# Editing a minibinder against the putative oxidoreductase YjmC

The binder covers a surface of the bacterial putative oxidoreductase YjmC where helices rich in charged and polar side chains meet loops carrying several hydrophobic ones.

Target sequence: MQRYSKSQLYSLVEKMFLKAGCSTENAATVASMLIAAEMRGIPSHGLMRIKDYIGLWQKGRMNMSPDLKIVHETPSTATVDGDLAPGMVAGKFAMELAIRKAEQVGSGWVAVRNSNHFGIAGFYTMMAAEHDMIGFAMTNANALVAPTFSTDRMLGTNPIAFTIPGKEEPAFTADFATTPIARGKLELMEKQGKESPQGFVQDAEGNSTTDPSVLRRGGAILPLGGDYEHASHKGYCLGAMVDILSAVLAGANFGPFVPPQVAYLDPKPGAPGAGLGHFFGAIRIDGFRPVDEVKEYMDLWIRTFRQSKAAEGRERVIIPGEPEIAREKEYLRDGIPVVPQVWQELVATAGSLGLSEEELLG

Starting binder, 77 residues: NDEFLDIIYELLEDSDDYPDFYELKKQIKSFDSPEELKEYLKSLFKYFYSGSDDEDYLSEALEYLDDDTIEDWIENR

The two are predicted to dock like this:
């Protein structure tokens, strides 16, 4: 497995998005988010997404030269129209706006419509932490999950991210889907002849099952928590709250109307909203106490939880964000591993843009 | 009843990408024009095999995608 430096891959992504018509600034934003995902050990949201983004651009569903607009605003809130931007372009703009509002009035909250896939939600919450703020980020996604008691796919993976800075300790960063598993992992289990864990999927009639092949036959992923007996209605509530905050506030497509994030599937005609939706928040931590008192106390919180006794067979208690920071240190030292198939797809996509493999590496 | 869709699934199953086949079937069924469906299927297979050097799958898919097969499926689905 070949490894590449952060700077090589960053430059590679910039070159590709410049060829797709991004401004220098927007190409840098796309590269920053995708390479942050790779560096943090989240390759599903890194280089392998480029094929999808370029495909969406070629079909006119992603606009590489967007004109982002604030369409509604109060001192602490705003709605942004993303003009079909790459989601990280709209997301950076919206989180920067939320941070500016928080600086002025204590907190800022921005909803986005007419956007696309924005990568990892933690990318945006960590922006707020750099300004001594709590960050929130959310997005809806194409429907894969059945609401409690439904047989229909109505909600996406709908992640929630939250970051708060420490003083000497790394920031606490939670970034999680409101589902127990990704679709691709379930389909891999099917190809391997394995059963899915109990509580991950239901069949087309709404019965919980361990047969991952039900997804091909009208089944759905269950909300976080699994079946009703194991409190899946709470996971449904979380996913629904994400959909409402991301779409209803801004006028984006909600639930079953969220457009597919891949070029080979068309959006439904006559959908009631505009693109994908996002929701961002920034809160000044010095609005509650002097900033250093909060950050020192956050360090104590982190050390206290880290020192809790690990269960037998477990190495240690994990503070959210620690595995990603450890991966980032490893990859800065050793380079980022890229699976050969992903590299081949990347080279093919670059070729469609008029870039050779040599030019990518150059 | 849908041997055509089963063959498409089998051809895509061998790629390293994992299509959302439930949604893909709905997309394929939405076409009324044989010409549009043919162009869609060609782009679909090119997408899923773009990083592969296994040309046998692309050749097999293209042979199965002839005009008569596509027209027959649309008329009888």
């Amino acid at each position: 497995m070949q490894r590449y430096s952060k700077s090589q891959l960053y430059s590679l992504v910039e070159k590709m998005f410049l060829k797709a018509g991004c401004s220098t600034e927007n190409a840098a934003t796309v590269a920053s988010m995708l390479i942050a995902a790779e560096m943090r050990g989240i390759p599903s949201h890194g280089l392998m997404r480029i094929k999808d983004y370029i495909g969406l651009w070629q079909k006119g569903r992603m606009n590489m030269s967007p004109d982002l607009k604030i369409v509604h605003e109060t001192p602490s809130t705003a709605t942004v129209d993303g003009d079909l931007a790459p989601g990280m372009v709209a997301g950076k703009f919206a989180m920067e706006l939320a941070i500016r509002k928080a600086e002025q009035v204590g907190s800022g909250w921005v909803a986005v419509r007419n956007s696309n896939h924005f990568g990892i939600a933690g990318f945006y919450t960590m922006m707020a932490a750099e300004h001594d703020m709590i960050g929130f980020a959310m997005t809806n996604a194409n429907a894969l999950v059945a609401p409690t008691f439904s047989t229909d796919r109505m909600l996406g993976t709908n992640p929630i991210a939250f970051t708060i800075p420490g003083k000497e300790e790394p920031a606490f960063t939670a970034d999680f889907a409101t589902t127990p598993i990704a679709r691709g992992k379930l389909e891999l289990m099917e190809k391997q002849g394995k059963e899915s864990p109990q509580g991950f999927v239901q069949d087309a009639e709404g019965n919980s099952t361990t047969d991952p092949s039900v997804l091909r036959r009208g089944g759905a992923i269950l909300p976080l928590g699994g079946d009703y007996e194991h409190a899946s209605h709470k996971g449904y509530c979380l996913g629904a709250m994400v959909d409402i905050l991301s779409a209803v506030l801004a006028g984006a497509n909600f639930g079953p109307f969220v457009p597919p994030q891949v070029a080979y599937l068309d959006p439904k005609p006559g959908a009631p909203g505009a693109g994908l939706g996002h929701f961002f928040g920034a809160i000044r931590i010095d609005g509650f106490r002097p900033v250093d008192e909060v950050k020192e106390y956050m360090d104590l919180w982190i050390r206290t939880f880290r020192q809790s006794k690990a269960a037998e067979g477990r190495e240690r208690v994990i503070i959210p964000g620690e595995p990603e920071i450890a991966r980032e240190k490893e990859y800065l030292r050793d380079g980022i591993p890229v699976v050969p198939q992903v590299w081949q797809e990347l080279v093919a996509t670059a070729g469609s843009l008029g870039l050779s493999e040599e030019e990518l590496l150059g | 009843n849908d041997e055509f869709l089963d063959i498409i699934y089998e051809l895509l199953e061998d790629s390293d990408d994992y299509p959302d086949f439930y949604e893909l079937k709905k997309q394929i069924k939405s076409f009324d024009s044989p010409e549009e469906l043919k162009e869609y299927l060609k782009s679909l297979f090119k997408y899923f095999y773009s990083g592969s050097d296994d040309e046998d799958y692309l050749s097999e898919a293209l042979e199965y995608l002839d005009d008569d097969t596509i027209e027959d499926w649309i008329e009888n689905r």

All structures and changes in binding described here are computed, and none has been checked by experiment.

The target's V262–D266 loop presents Y264 and L265. The site also includes the basic residues R153, R183, K191 and R216, the K51/D52 pair, and a helix bearing Q341, Q344 and E345. The binder meets these mainly through its loop around residues 16–20 and its second and third helices. Each mutant is made from, and compared with, the working design, meaning the best design up to that point.

## D14->N/D20->A

The loop edits D14->N/D20->A are predicted to be severely damaging and are dropped. Binder D14 only grazes target K191, whereas binder D20 forms a salt bridge with target R153, rests against R183 and makes a backbone hydrogen bond to Y264. The mutant cannot be placed reliably on the target. Alanine cannot replace the salt bridge, which is a plausible cause, but the edits are not tested separately.

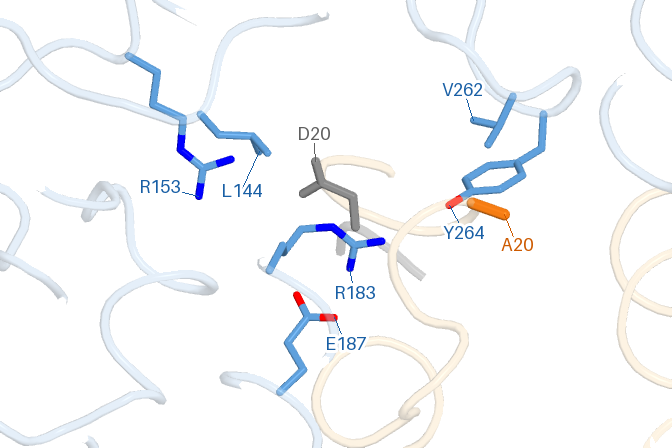
D20->A near target R153, R183 and Y264, with the mutant laid onto the earlier pose and the old side chain in gray, the new one in orange and target residues in blue. These views use one predicted model apiece and draw its polar contacts as dashes; the text follows the consensus of the predictions, so the two can differ.

## L12->R/K25->Q

With L12->R/K25->Q, the binder is predicted to bind more weakly, so the starting design stays. In helix 1, L12 has no lasting target contact, while arginine pairs with target E345 but also approaches the positive K51. In helix 2, glutamine loses the hydrogen bond from binder K25 to the target R216 backbone. The binder shifts, and its D17 trades a salt bridge with target K51 for one with R49. The new charge pairs apparently do not repay the disturbance.

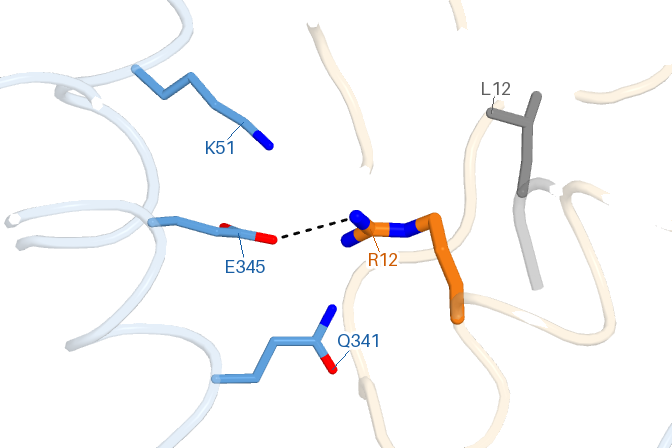
L12->R beside target K51, Q341 and E345, with the old binder laid onto the new pose.

## D20->Y/G51->N

The pair D20->Y/G51->N is predicted to be damaging and is set aside. Tyrosine keeps the backbone hydrogen bond to target Y264 and lies against L144, R183, V262 and L265, but gives up the R153 salt bridge, which binder E23 takes over. Asparagine, in the loop after helix 3, meets target Q344. Extra packing may be a poor substitute for aspartate's charge at position 20, though either edit could be responsible.

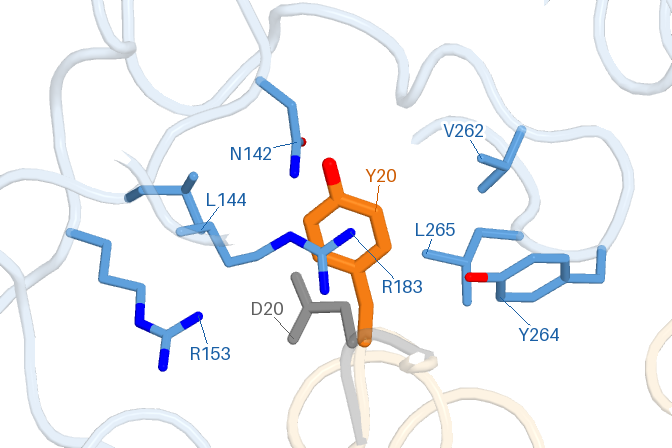
D20->Y among target L144, R153, R183, V262, Y264 and L265.

## P19->L/E23->R

Weaker binding is predicted for P19->L/E23->R, and neither edit is kept. Binder P19 makes a backbone hydrogen bond to target R183. In the mutant this bond disappears, as does the one from neighbouring binder Y18. Arginine in helix 2 preserves the contact with target L265 and adds a hydrogen bond to the A143 backbone. The loop's lost bonds may outweigh that gain, and a positive charge near target R153 may also be unwelcome.

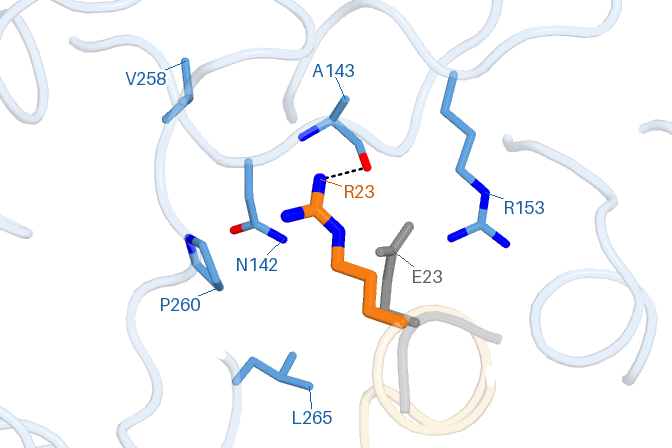
E23->R with target A143, R153 and L265.

## E13->Q/D20->G

The E13->Q/D20->G mutant is predicted to bind far more weakly and is discarded. It has no dependable pose to inspect. In the working design, E13 of helix 1 bonds to target K191 through the backbone, which glutamine could in principle also do. Glycine removes the carboxylate that pairs with target R153 and makes the loop more flexible. Suspicion again falls on losing binder D20, without proof.

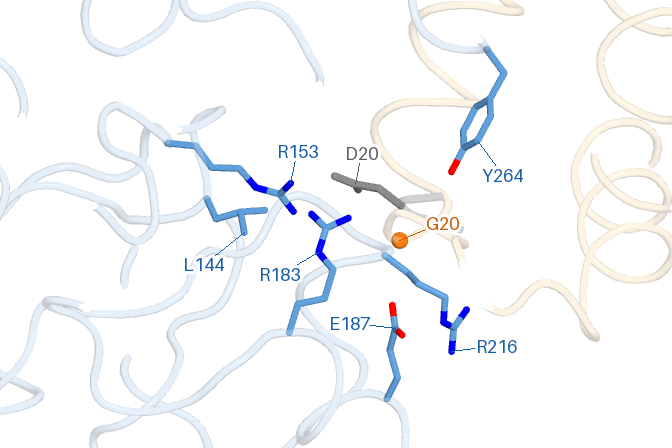
D20->G with target R153, R183, E187 and Y264.

## P19->V/Y40->M

Combining P19->V/Y40->M is predicted to be damaging, leaving the working design unchanged. Binder positions 18 and 19 again lose their backbone hydrogen bonds to target R183. In helix 3, methionine lacks the hydroxyl with which Y40 reaches the target Y264 backbone, and it makes no persistent contact. Either loss could matter, and a new salt bridge from binder D20 to target R183 does not appear to compensate.

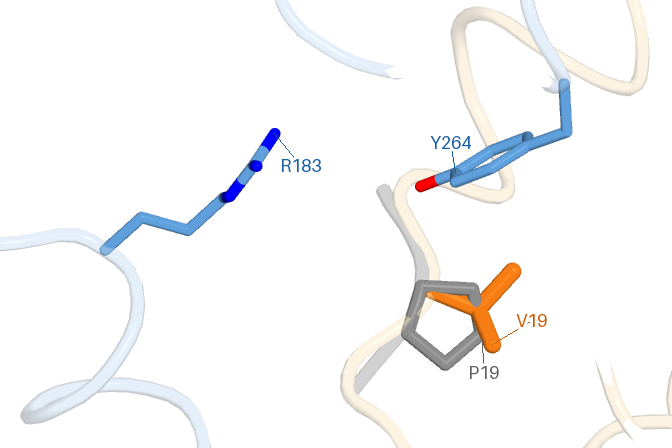
P19->V next to target R183 and Y264.

## Y22->T/Y47->Q

Much weaker binding is predicted for Y22->T/Y47->Q, so both tyrosines stay. Binder Y22 in helix 2 lies against target R153, R216 and G218. Binder Y47 in helix 3 contacts target K51 and Y264 and hydrogen-bonds to D52. No convincing placement emerges for the mutant. Smaller polar side chains probably cannot supply the broad surfaces of these rings, although the share of each edit is unknown.

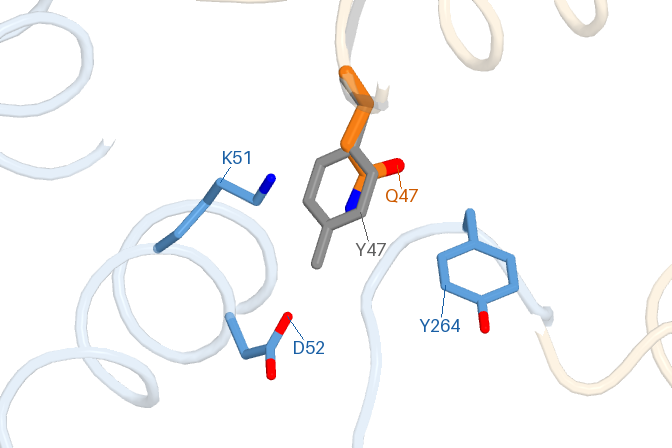
Y47->Q near target K51, D52 and Y264, with the mutant laid onto the earlier pose.

## D17->Y/F48->I

The pair D17->Y/F48->I is predicted to be advantageous and enters the working design. Binder loop residue D17 has a salt bridge with target K51 but sits near the like-charged E345. Tyrosine instead fits against target K51, D52 and Y264 and hydrogen-bonds to D52. In helix 3, isoleucine gives up F48's contact with target Y264 and only brushes K51, while binder P19 gains contact with Y264.

A neutral ring with a hydroxyl may suit this patch of mixed charge better than an acid does. The benefit, however, can only be assigned to the two edits together.

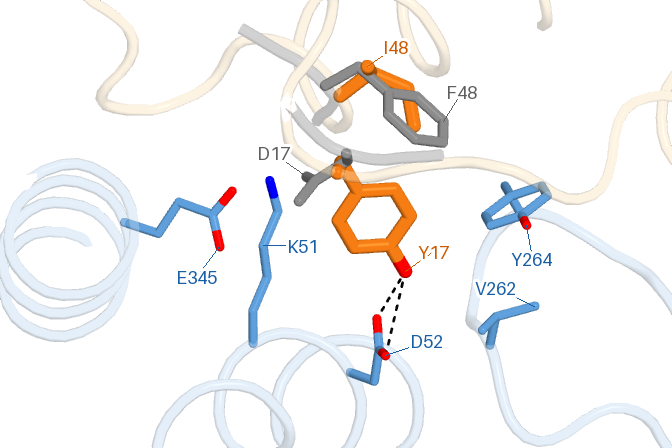
D17->Y/F48->I with target K51, D52, Y264 and E345.

## G51->T

With G51->T alone, the binder is predicted to bind more tightly, and the edit is carried forward. Glycine in this loop scarcely reaches the nearby target helix. Threonine settles against target Q344 and E345, and binder D53 gains packing and a hydrogen bond with Q344. A small polar side chain probably fills unused space and may steady the loop.

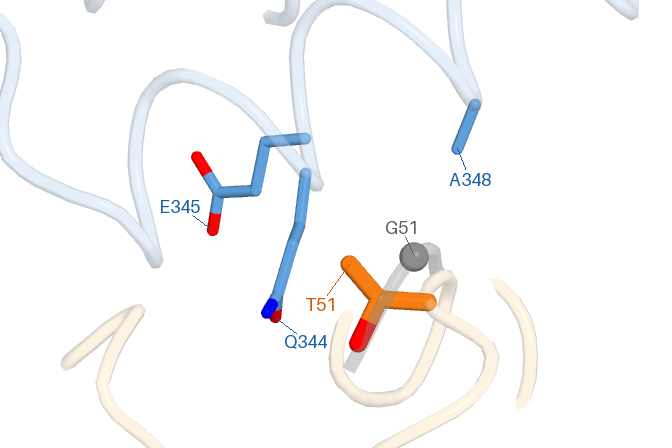
G51->T beside target Q344, E345 and A348.

## F21->W/Q27->I

The helix 2 edits F21->W/Q27->I are predicted to be strongly damaging and are not adopted. Tryptophan makes fuller contact with target R216 than phenylalanine does. Isoleucine meets target L265 but cannot reproduce the hydrogen bonds from binder Q27 to the backbone and side chain of target D266. Losing that polar attachment is a likely explanation, although a cost from the larger ring cannot be excluded.

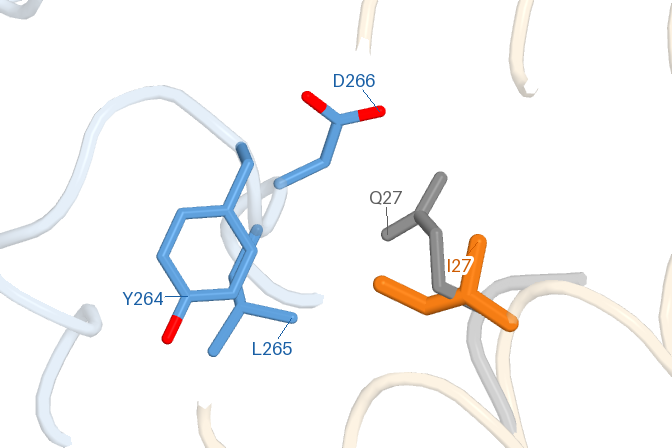
Q27->I with target Y264, L265 and D266.

## F21->L/D53->R

The F21->L/D53->R mutant is predicted to bind more weakly and is left behind. Leucine rests against target R216. In helix 4, arginine loses the hydrogen bond and packing between binder D53 and target Q344, and only skims Q341 and Q344. Aspartate's short reach and ability to accept a hydrogen bond may fit better here, though the effect of leucine is not isolated.

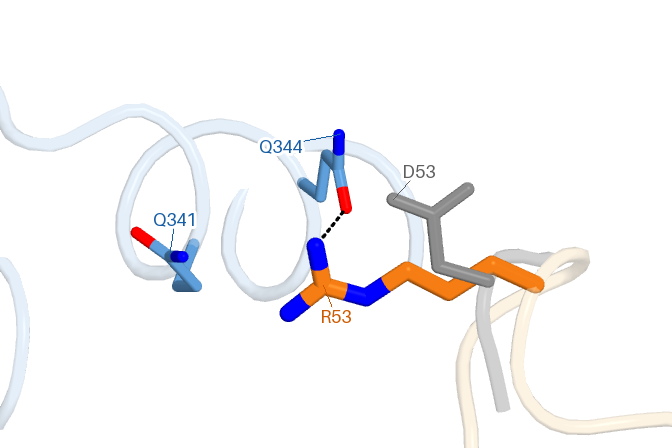
D53->R near target Q341 and Q344.

## L24->F/Y40->M

A large loss of binding is predicted for L24->F/Y40->M, and the working design stands. Binder L24 in helix 2 lightly touches target Y264 and L265, while binder Y40 bonds to the Y264 backbone. The mutant's position on the target is uncertain. Methionine cannot make the same bond, and phenylalanine might crowd the target loop. The earlier mutant containing Y40->M retains a pose, so the partner edit or the changed background probably matters too.

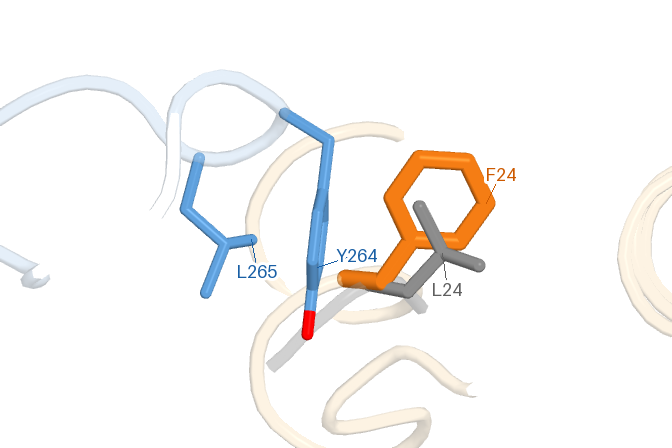
L24->F beside target Y264 and L265.

## Y18->E/P19->I

Tighter binding is predicted for Y18->E/P19->I, and both loop edits are kept. In the working design, binder Y18 lies against target E187 and K191, hydrogen-bonds to E190 and makes a backbone bond to R183. Glutamate instead forms a salt bridge with target R183 and a hydrogen bond to the G184 backbone, despite the nearby negative E187. Isoleucine keeps proline's contact with target Y264 and makes a backbone hydrogen bond to R183.

A better grip on target R183 plausibly explains the gain. Leucine and valine at position 19 appear in mutants that fare worse, but their partner edits and background differ, so a specific preference for isoleucine is not established.

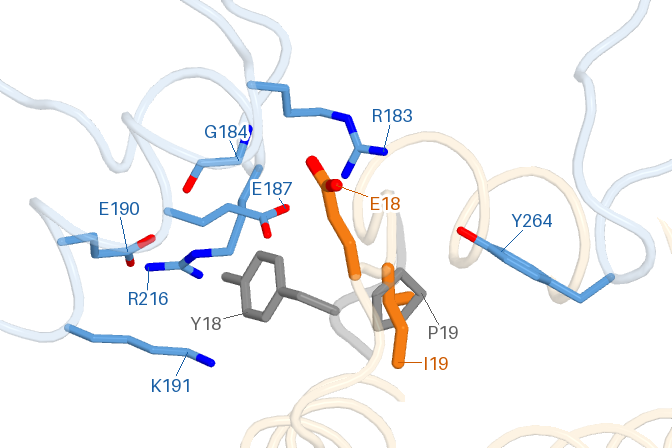
Y18->E/P19->I with target R183, G184, E187 and Y264.

## S33->D/S43->F

The pair S33->D/S43->F is predicted to be tolerated, with essentially no change, and is not carried forward. Binder loop position 33 makes no stable target contact with either side chain. Phenylalanine in helix 3 reaches target K59, A263 and Y264, which serine does not, while binder K25 loses its bond to the target R216 backbone. These changes may cancel, but the contacts do not settle the question.

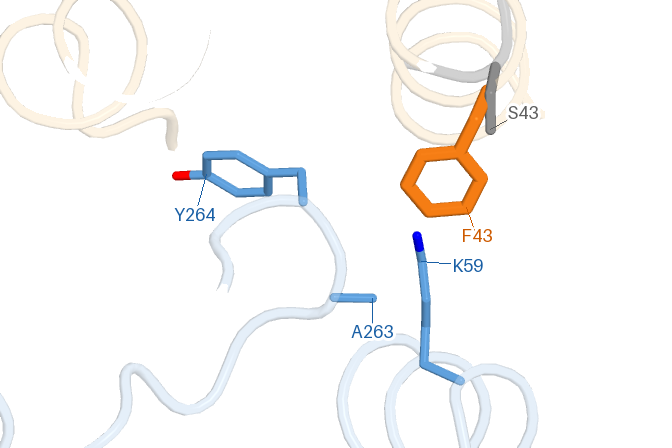
S43->F with target K59, A263 and Y264.

## The resulting design and what the target favors

The best design carries D17->Y/Y18->E/P19->I/F48->I/G51->T. It has a confidently modelled interface and is predicted to bind far more tightly than the starting design.

Final sequence: NDEFLDIIYELLEDSDYEIDFYELKKQIKSFDSPEELKEYLKSLFKYIYSTSDDEDYLSEALEYLDDDTIEDWIENR

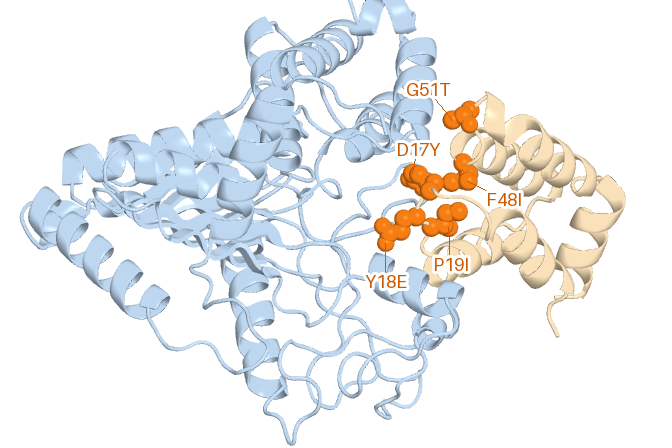
The whole final complex, with the target in pale blue, the binder in pale orange and side chains that differ from the start as orange spheres.

The predictions favor a binder loop with tyrosine at 17 for target K51, D52 and Y264, acids at 18 and 20 for target R183 and R153, and a hydrophobic residue at 19 against target Y264. Around it, they favor aromatic rings at binder positions 22 and 47, and hydrogen-bonding side chains at 27 and 40 for target D266 and the Y264 backbone. Threonine at 51 and aspartate at 53 suit the target helix around Q344. Only G51->T is tested alone, so the other preferences are inferred from paired edits and contacts.

The predictions argue against removing binder D20, shrinking the interface tyrosines at 22 and 47, or trading the polar groups at 27 and 40 for hydrophobic ones. Mutants with arginine at 12, 23 or 53 also fare worse. Added bulk is not reliably rewarded, and new packing looks most promising where it leaves these polar attachments in place.